Designing a minibinder for a BFN domain-containing protein

The target was a BFN domain-containing protein from Verrucomicrobiota.

Target sequence: MSNDVLEIEVRAVFPTSGGCAVFLGNDEKVFIIYVDQSVGAAIMMFMRSTPKPRPQTHDLIADILLALGAKVERVIINDFSEGVYYARLIISAENELHERKIVELDARPSDSMAMAIQQHAPIYITRNVWDEVEDMSAVLRKAEEGGPENRTFGGPE

Starting binder: SLRERLEAFQKEREDFQDQFESMKDIFKQLIEENPFFANLSEEAMEAIRKAFDKYRETEEEMAEEEDELEEEVKAEES

Predicted structure:
């Protein structure tokens, strides 16, 4: 019961001095995961369905997944330790014998989120991590009032 | 400035390379460490090869863009 999962969504992505702040949550609470600039840009492009001038690395792995008869089923943010979030990437796959299997991988939350958004898969968080994250809803509201071009967030620390 | 554009592009290239290394880790976990995929079909192998070829082509294009921008910076600073 304490390890139940909650569905969350990416609510916003804003640039920071060293990357991007990804706001995640639901109607009750929003928290931040900081990611590299390139992954944050990929997330923003996927959220907007923006045409890209060149392939993203996530597009390349998506091509491989398609060729394997695999797809992303869900992402679970399942641990937070020493300021670092961890995620599991849950993939359904079919081998050449037409057998289906669920494959669970450890992946960076940033890559997992980008893949989930690209492939329209749900993102979850475990209850224990959810209970530990700081509510940043007020920070999100202030950032949205300031306009997108002029908003800058500092990274963690 | 052109110098600032060059530095931003070099950072973009570095990030692209780092991101690809992370994706290769996912591929390793999914395929190489998973006996479920011990016998890949020729079609699957070809698709994987094509994906890595696209990455290589993208890297070459970015390298050409960087070289071009470096020449513009050099011309401006001369």
């Amino acid at each position: 019961m304490s390890n139940d999962v909650l569905e969350i969504e990416v609510r916003a992505v804003f640039p920071t001095s060293g990357g991007c702040a990804v706001f995640l949550g639901n109607d009750e609470k929003v928290f931040i995961i900081y990611v590299d600039q390139s992954v944050g840009a990929a997330i923003m492009m996927f959220m907007r369905s923006t045409p890209k001038p060149r392939p993203q690395t996530h597009d390349l792995i998506a091509d491989i997944l398609l060729a394997l008869g695999a797809k992303v089923e869900r992402v679970i943010i399942n641990d937070f330790s020493e300021g670092v979030y961890y995620a599991r990437l849950i993939i359904s796959a079919e081998n050449e014998l037409h057998e289906r299997k669920i494959v669970e991988l450890d992946a960076r939350p940033s890559d997992s989120m980008a893949m989930a958004i690209q492939q329209h898969a749900p993102i979850y968080i475990t209850r224990n991590v959810w209970d530990e994250v700081e509510d940043m809803s007020a920070v999100l509201r202030k950032a949205e009032e300031g306009g997108p071009e002029n908003r800058t967030f500092g990274g963690p620390e | 400035s052109l110098r600032e554009r060059l530095e931003a592009f070099q950072k973009e290239r570095e990030d692209f390379q780092d991101q690809f290394e992370s994706m290769k880790d996912i591929f390793k976990q999914l395929i190489e460490e998973n006996p479920f995929f011990a016998n890949l079909s020729e079609e699957a192998m070809e698709a994987i090869r094509k994906a890595f070829d696209k990455y290589r082509e993208t890297e070459e294009e970015m390298a050409e863009e960087e070289d071009e921008l470096e020449e513009e910076v050099k011309a401006e600073e001369s």

Every structure and effect on binding here was predicted by a model, so each is a presumably sensible guess and none is a measurement.

The first design made the binder replacements Q19->R and M23->Y and was, by the model, about as likely to bind as the start, which remained the incumbent. R19 traded contact with the target's H58 for a hydrogen bond to its T57. Y23 kept methionine's partners, hydrogen-bonded to target H58 and reached M115, all without net benefit.

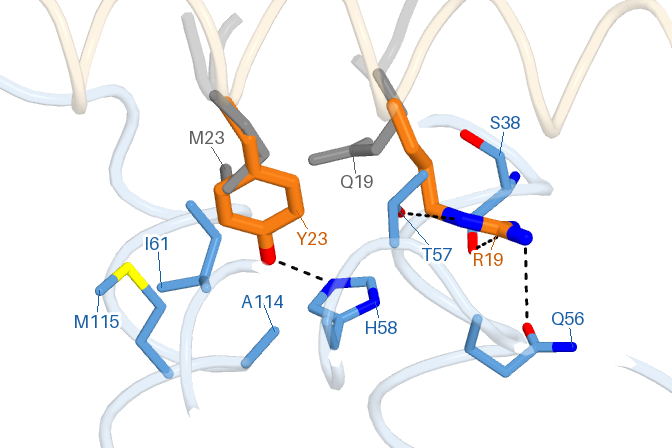
Q19->R and M23->Y beside target T57, H58 and M115, with old side chains in gray, new ones in orange and target residues in blue. These views use one predicted model apiece and draw its polar contacts as dashes; the text counts only contacts that most of the models share.

M23->L with L40->H also left the predicted chance of binding about level. L23 exchanged the target's H58 and D111 for L60, while H40 settled against target L68, which leucine had only grazed.

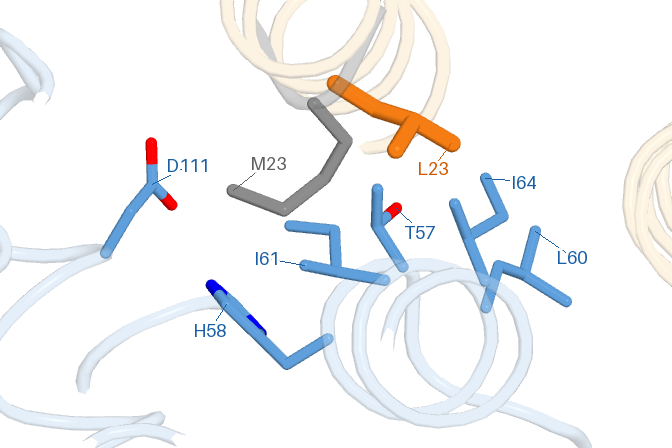
M23->L among target T57, H58, L60 and I61.

With N34->M and F37->Y, the model found binding no more or less likely. The hydroxyl of Y37 added a hydrogen bond to the backbone of target L68. N34 had brushed the target's K101 and V103, and M34 found no lasting partner.

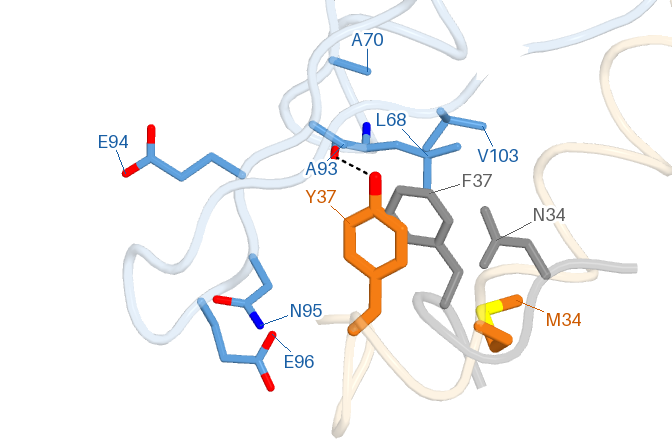
F37->Y and N34->M near target L68, A93, N95 and V103.

A47->Y and A51->Y made the design less likely to bind, by the model. Y47 lost alanine's contact with target A67. Y51 leaned on target D63, but the binder's K54 lost its salt bridge to that residue. Two large rings may have been too much for this face of the second helix.

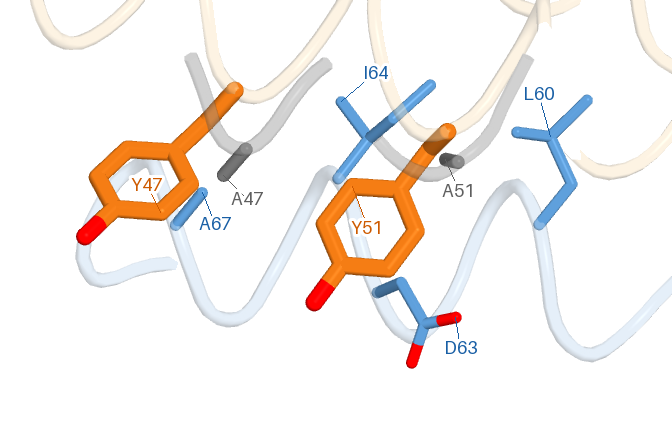
A51->Y and A47->Y opposite target D63, I64 and A67.

Pairing F37->Y with E65->D made no real difference to the modelled likelihood of binding. Y37 again hydrogen-bonded to the backbone of target L68, and D65, though shorter than glutamate, preserved the salt bridge to target R54.

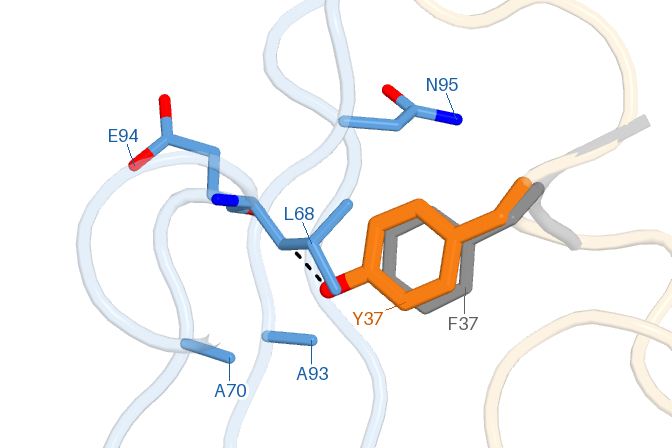
F37->Y beside target L68 and A93.

The design with N34->W and T58->F was predicted to be roughly as likely to bind as the incumbent. W34 made no stable contact. Binder position 58 shifted from the target's R54 to its P55, and the binder's M62 also left R54.

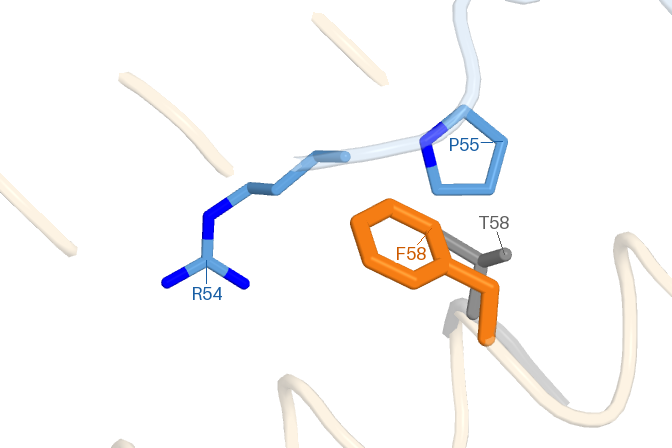
T58->F beside target R54 and P55.

After L30->K and Y55->I, the model judged binding less likely. L30 had rested on target V103, and Y55 had skimmed target L60. The new design could not be placed reliably, so its contacts are unknown. A charge facing a hydrophobic patch is a plausible cause, though Y55->I may have contributed.

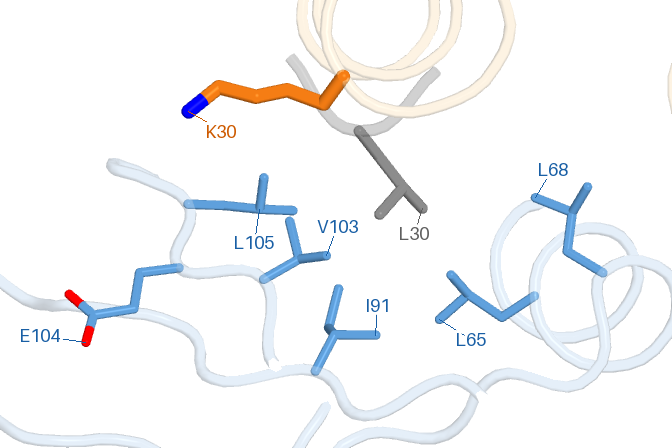
L30->K with target L68, I91, V103 and L105.

Q19->S and A51->S left the predicted odds of binding essentially unchanged. S19 hydrogen-bonded to target T57 while giving up H58. S51, only a little larger than alanine, made firmer contact with target I64.

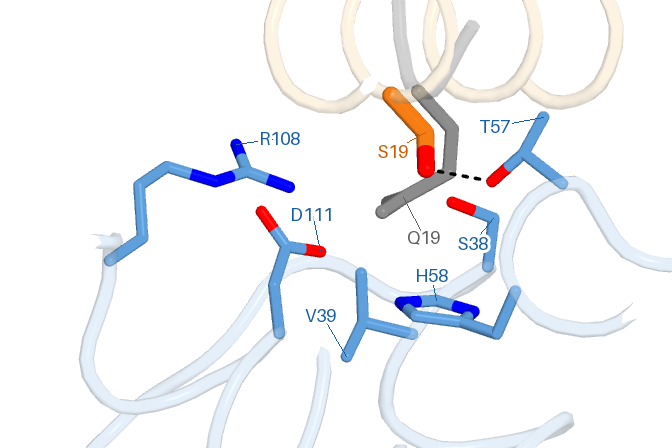
Q19->S near target T57, H58 and R108.

Binding was about equally likely, by the model, with F9->Y and N39->H. Both binder positions were peripheral: either ring at 9 only brushed target R54, and H39 lost a faint contact with target E96. The salt bridge from binder E12 to target R54 disappeared at no evident cost.

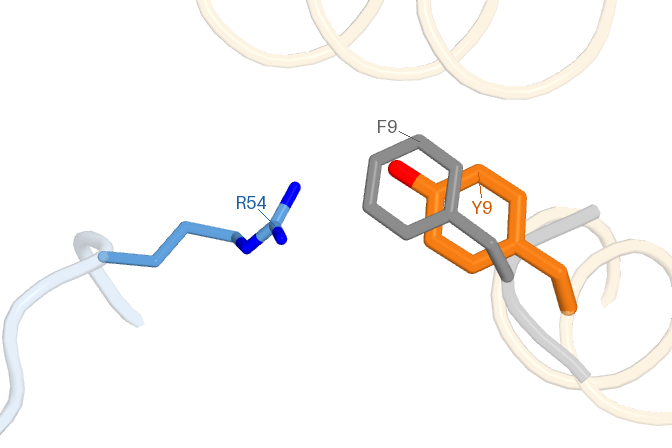
F9->Y near target R54.

N34->W together with S41->Y gave a design far less likely to bind, according to the model. The backbone of S41 had hydrogen-bonded to target E96, and now no dependable arrangement of the complex emerged. Since W34 had been tolerated earlier, suspicion falls on Y41 or on having both bulky residues in the binder's loop.

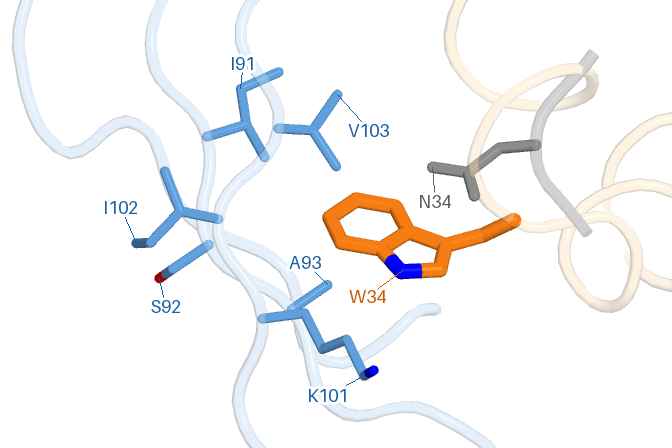
N34->W with target I91, K101 and V103.

A47->L and Y55->Q made binding more likely, by the model, and this design became the incumbent. L47 kept the contact with target A67 using a larger hydrophobic side chain. Where Y55 had hardly reached target L60, Q55 lay against it and hydrogen-bonded to the backbone of target Q56. A flexible amide may suit this partly polar spot, although either replacement could have supplied the gain.

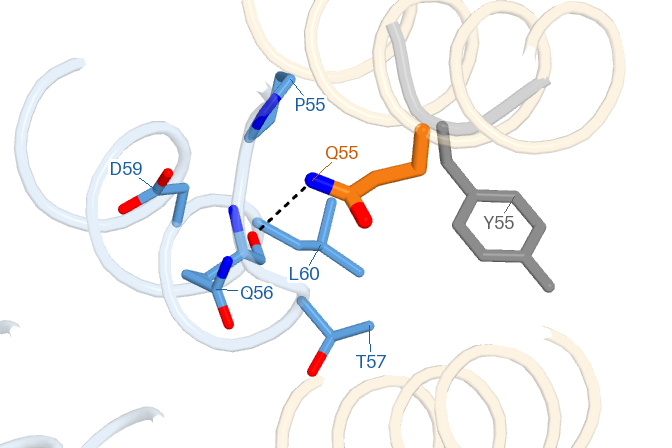
Y55->Q beside target Q56 and L60.

On that new background, F36->H and F37->Y lowered the predicted likelihood of binding. F36 had lain across the target's A93, N95 and K101, whereas H36 held on to nothing. Y37 kept target L68 but lost A93. Having been tolerated twice, Y37 seems a less probable culprit than the smaller, more polar ring at 36.

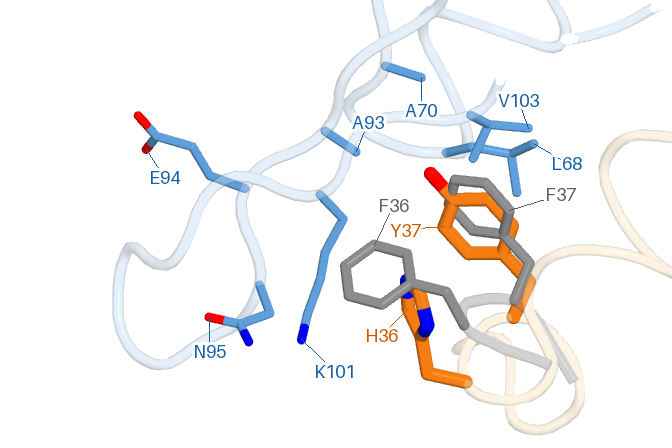
F36->H and F37->Y near target L68, A93, N95 and K101.

The model rated a design with F16->I and L30->F much less likely to bind. I16 nearly lost contact with target T57. F30 kept the target's L68, I91, V103 and L105 and added L65, yet the neighboring binder residue Q29 lost its hydrogen bond to the backbone of target D106. The extra bulk may have disturbed the first helix's fit, or the ring at 16 may have been missed.

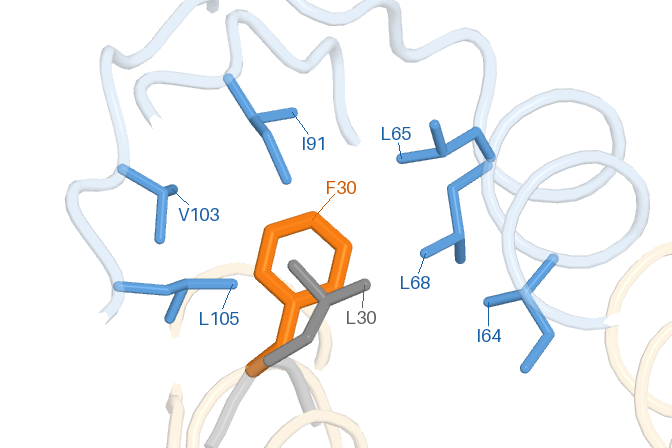
L30->F among target L65, L68, I91, V103 and L105.

With F36->I and A51->G, the predicted chance of binding fell sharply. I36 retained target K101 but not A93 or N95, and G51 lost target D63. Isoleucine probably cannot cover the surface that a flat ring does, and glycine tends to destabilize helices, so both may have hurt.

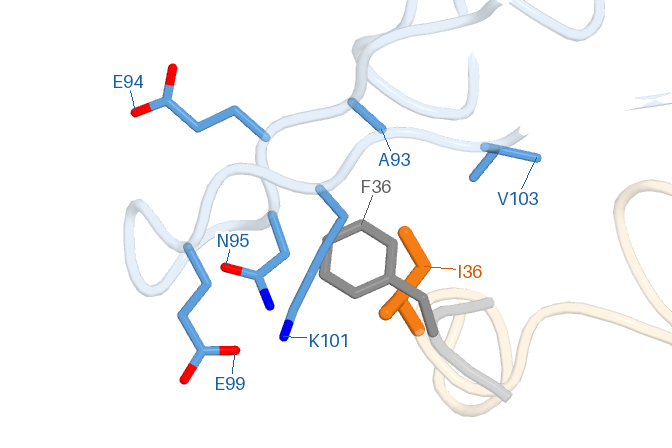
F36->I beside target A93, N95 and K101.

A51->Y plus E65->W was also far less likely to bind, by the model. The binder sat differently, with Y51 against the target's T57, L60, I61 and I64 instead of D63, and binder F16 off target T57. W65 could not replace glutamate's salt bridge to target R54, and the bridge from binder E12 went too.

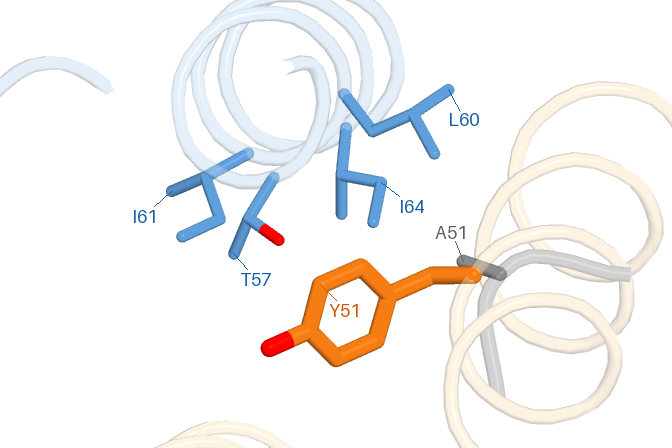
A51->Y near target T57, L60, I61 and I64, with the old binder laid onto the new pose.

F20->L and F27->Y raised the modelled likelihood of binding, and both joined L47 and Q55 in the incumbent. L20 largely withdrew from target L60, while Y27 rested on target I64 as phenylalanine had. Binder F36 regained contact with target E99, but these small shifts do not clearly explain the improvement.

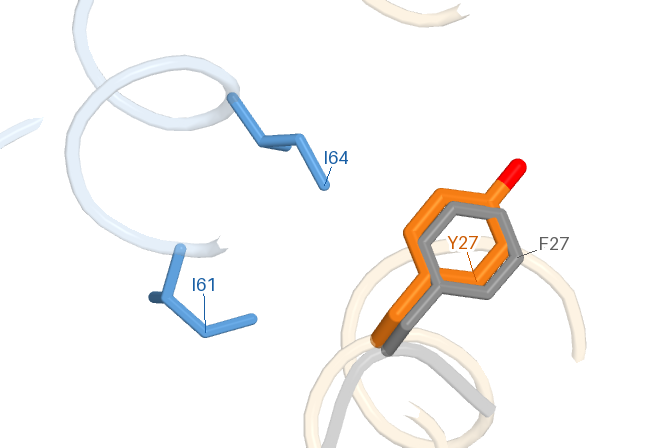
F27->Y beside target I61 and I64.

Adding I48->Y and T58->E made the design much less likely to bind in the model's view. E58 turned a simple contact with target R54 into a salt bridge, but Y48 scarcely met target I64, where isoleucine had sat. Binder M23 and I26 also lost target M115. The lost hydrophobic packing may have outweighed the new charge pair.

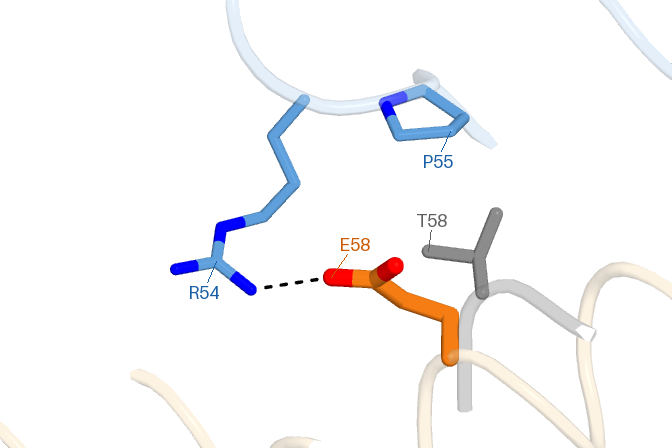
T58->E beside target R54 and P55.

Predicted binding became far less likely with Q29->Y and A51->V. Y29 stayed on target L105 but lacked glutamine's hydrogen bond to the D106 backbone. V51 touched the target's L60 and I64 as well as D63, while binder S22 lost its hydrogen bond to target D111. The missing bonds, or crowding by the branched valine, could account for the drop.

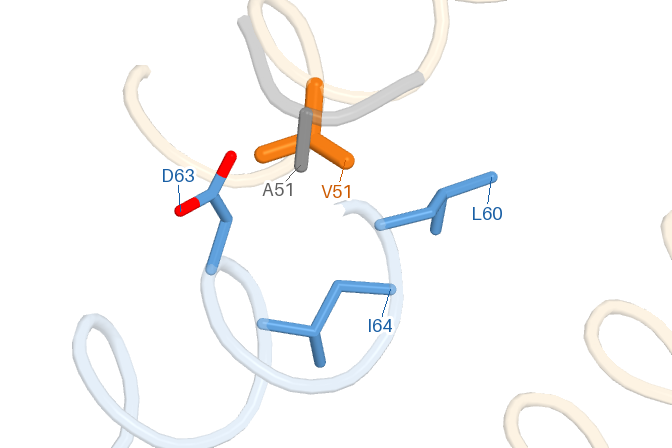
A51->V opposite target L60, D63 and I64.

Q19->N and L20->H produced a design more likely to bind, by the model, and it became the incumbent. Q19 had been hydrogen-bonding to the target's S38 and T57, whereas the shorter N19 still touched T57 but bonded to target R108. H20, like leucine, only skirted target T57 and L60. The new bond is a tempting explanation, but neither replacement was tested alone.

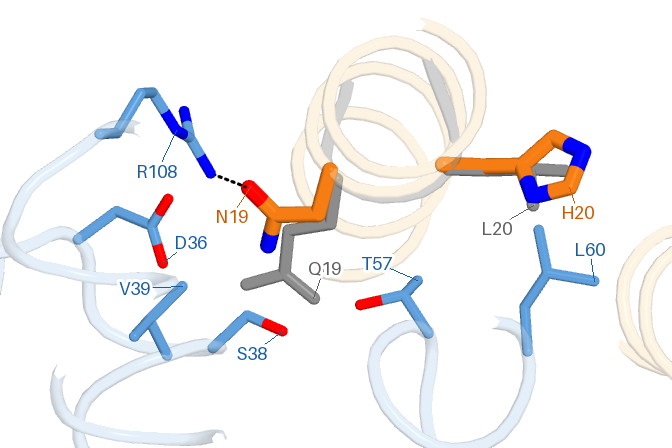
Q19->N and L20->H near target S38, T57, L60 and R108.

That design was the best overall and, by the model, far more likely to bind than the start. It carried Q19->N, F20->H (by way of leucine), F27->Y, A47->L and Y55->Q.

Final binder: SLRERLEAFQKEREDFQDNHESMKDIYKQLIEENPFFANLSEEAMELIRKAFDKQRETEEEMAEEEDELEEEVKAEES

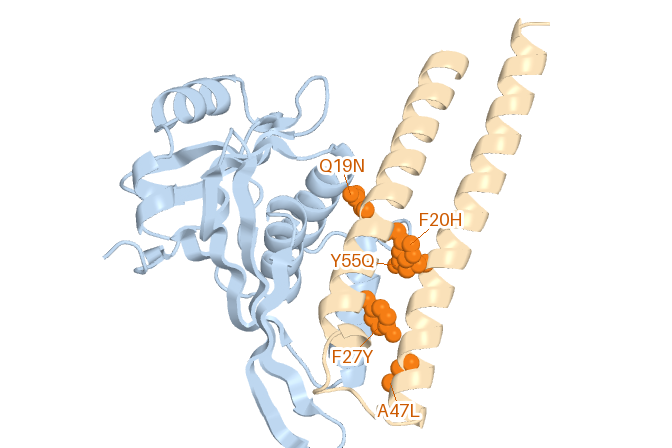
The whole final complex, with the target in pale blue, the binder in pale orange and side chains that differ from the start as orange spheres.

Against this target, the predictions favor a hydrophobic face edged with hydrogen bonds. On the binder's first helix, F16, M23, I26 and Y27 cover the target's T57, I61 and I64, while L30 meets the strand residues I91, V103 and L105. Polar side chains at binder positions 19, 22 and 29 bond to the target's R108, D111 and D106 backbone, and position 20 need not be hydrophobic. In the binder's loop, they favor phenylalanine at 36 and accept phenylalanine or tyrosine at 37.

On the second helix, the favored set is aliphatic L47 and I48 against target A67 and I64, alanine or serine at 51, and glutamine at 55 reaching the backbone of target Q56. Binder K54 pairs with target D63, and an acidic residue at 65 with target R54.

Because replacements came in pairs, the warnings are inferences. The predictions argue against glycine, valine or tyrosine at binder position 51, tyrosine at 41, 47 or 48, a charge or ring at 30, and giving up F16, Q29 or F36. An added contact was often no help, especially when established ones were lost alongside it.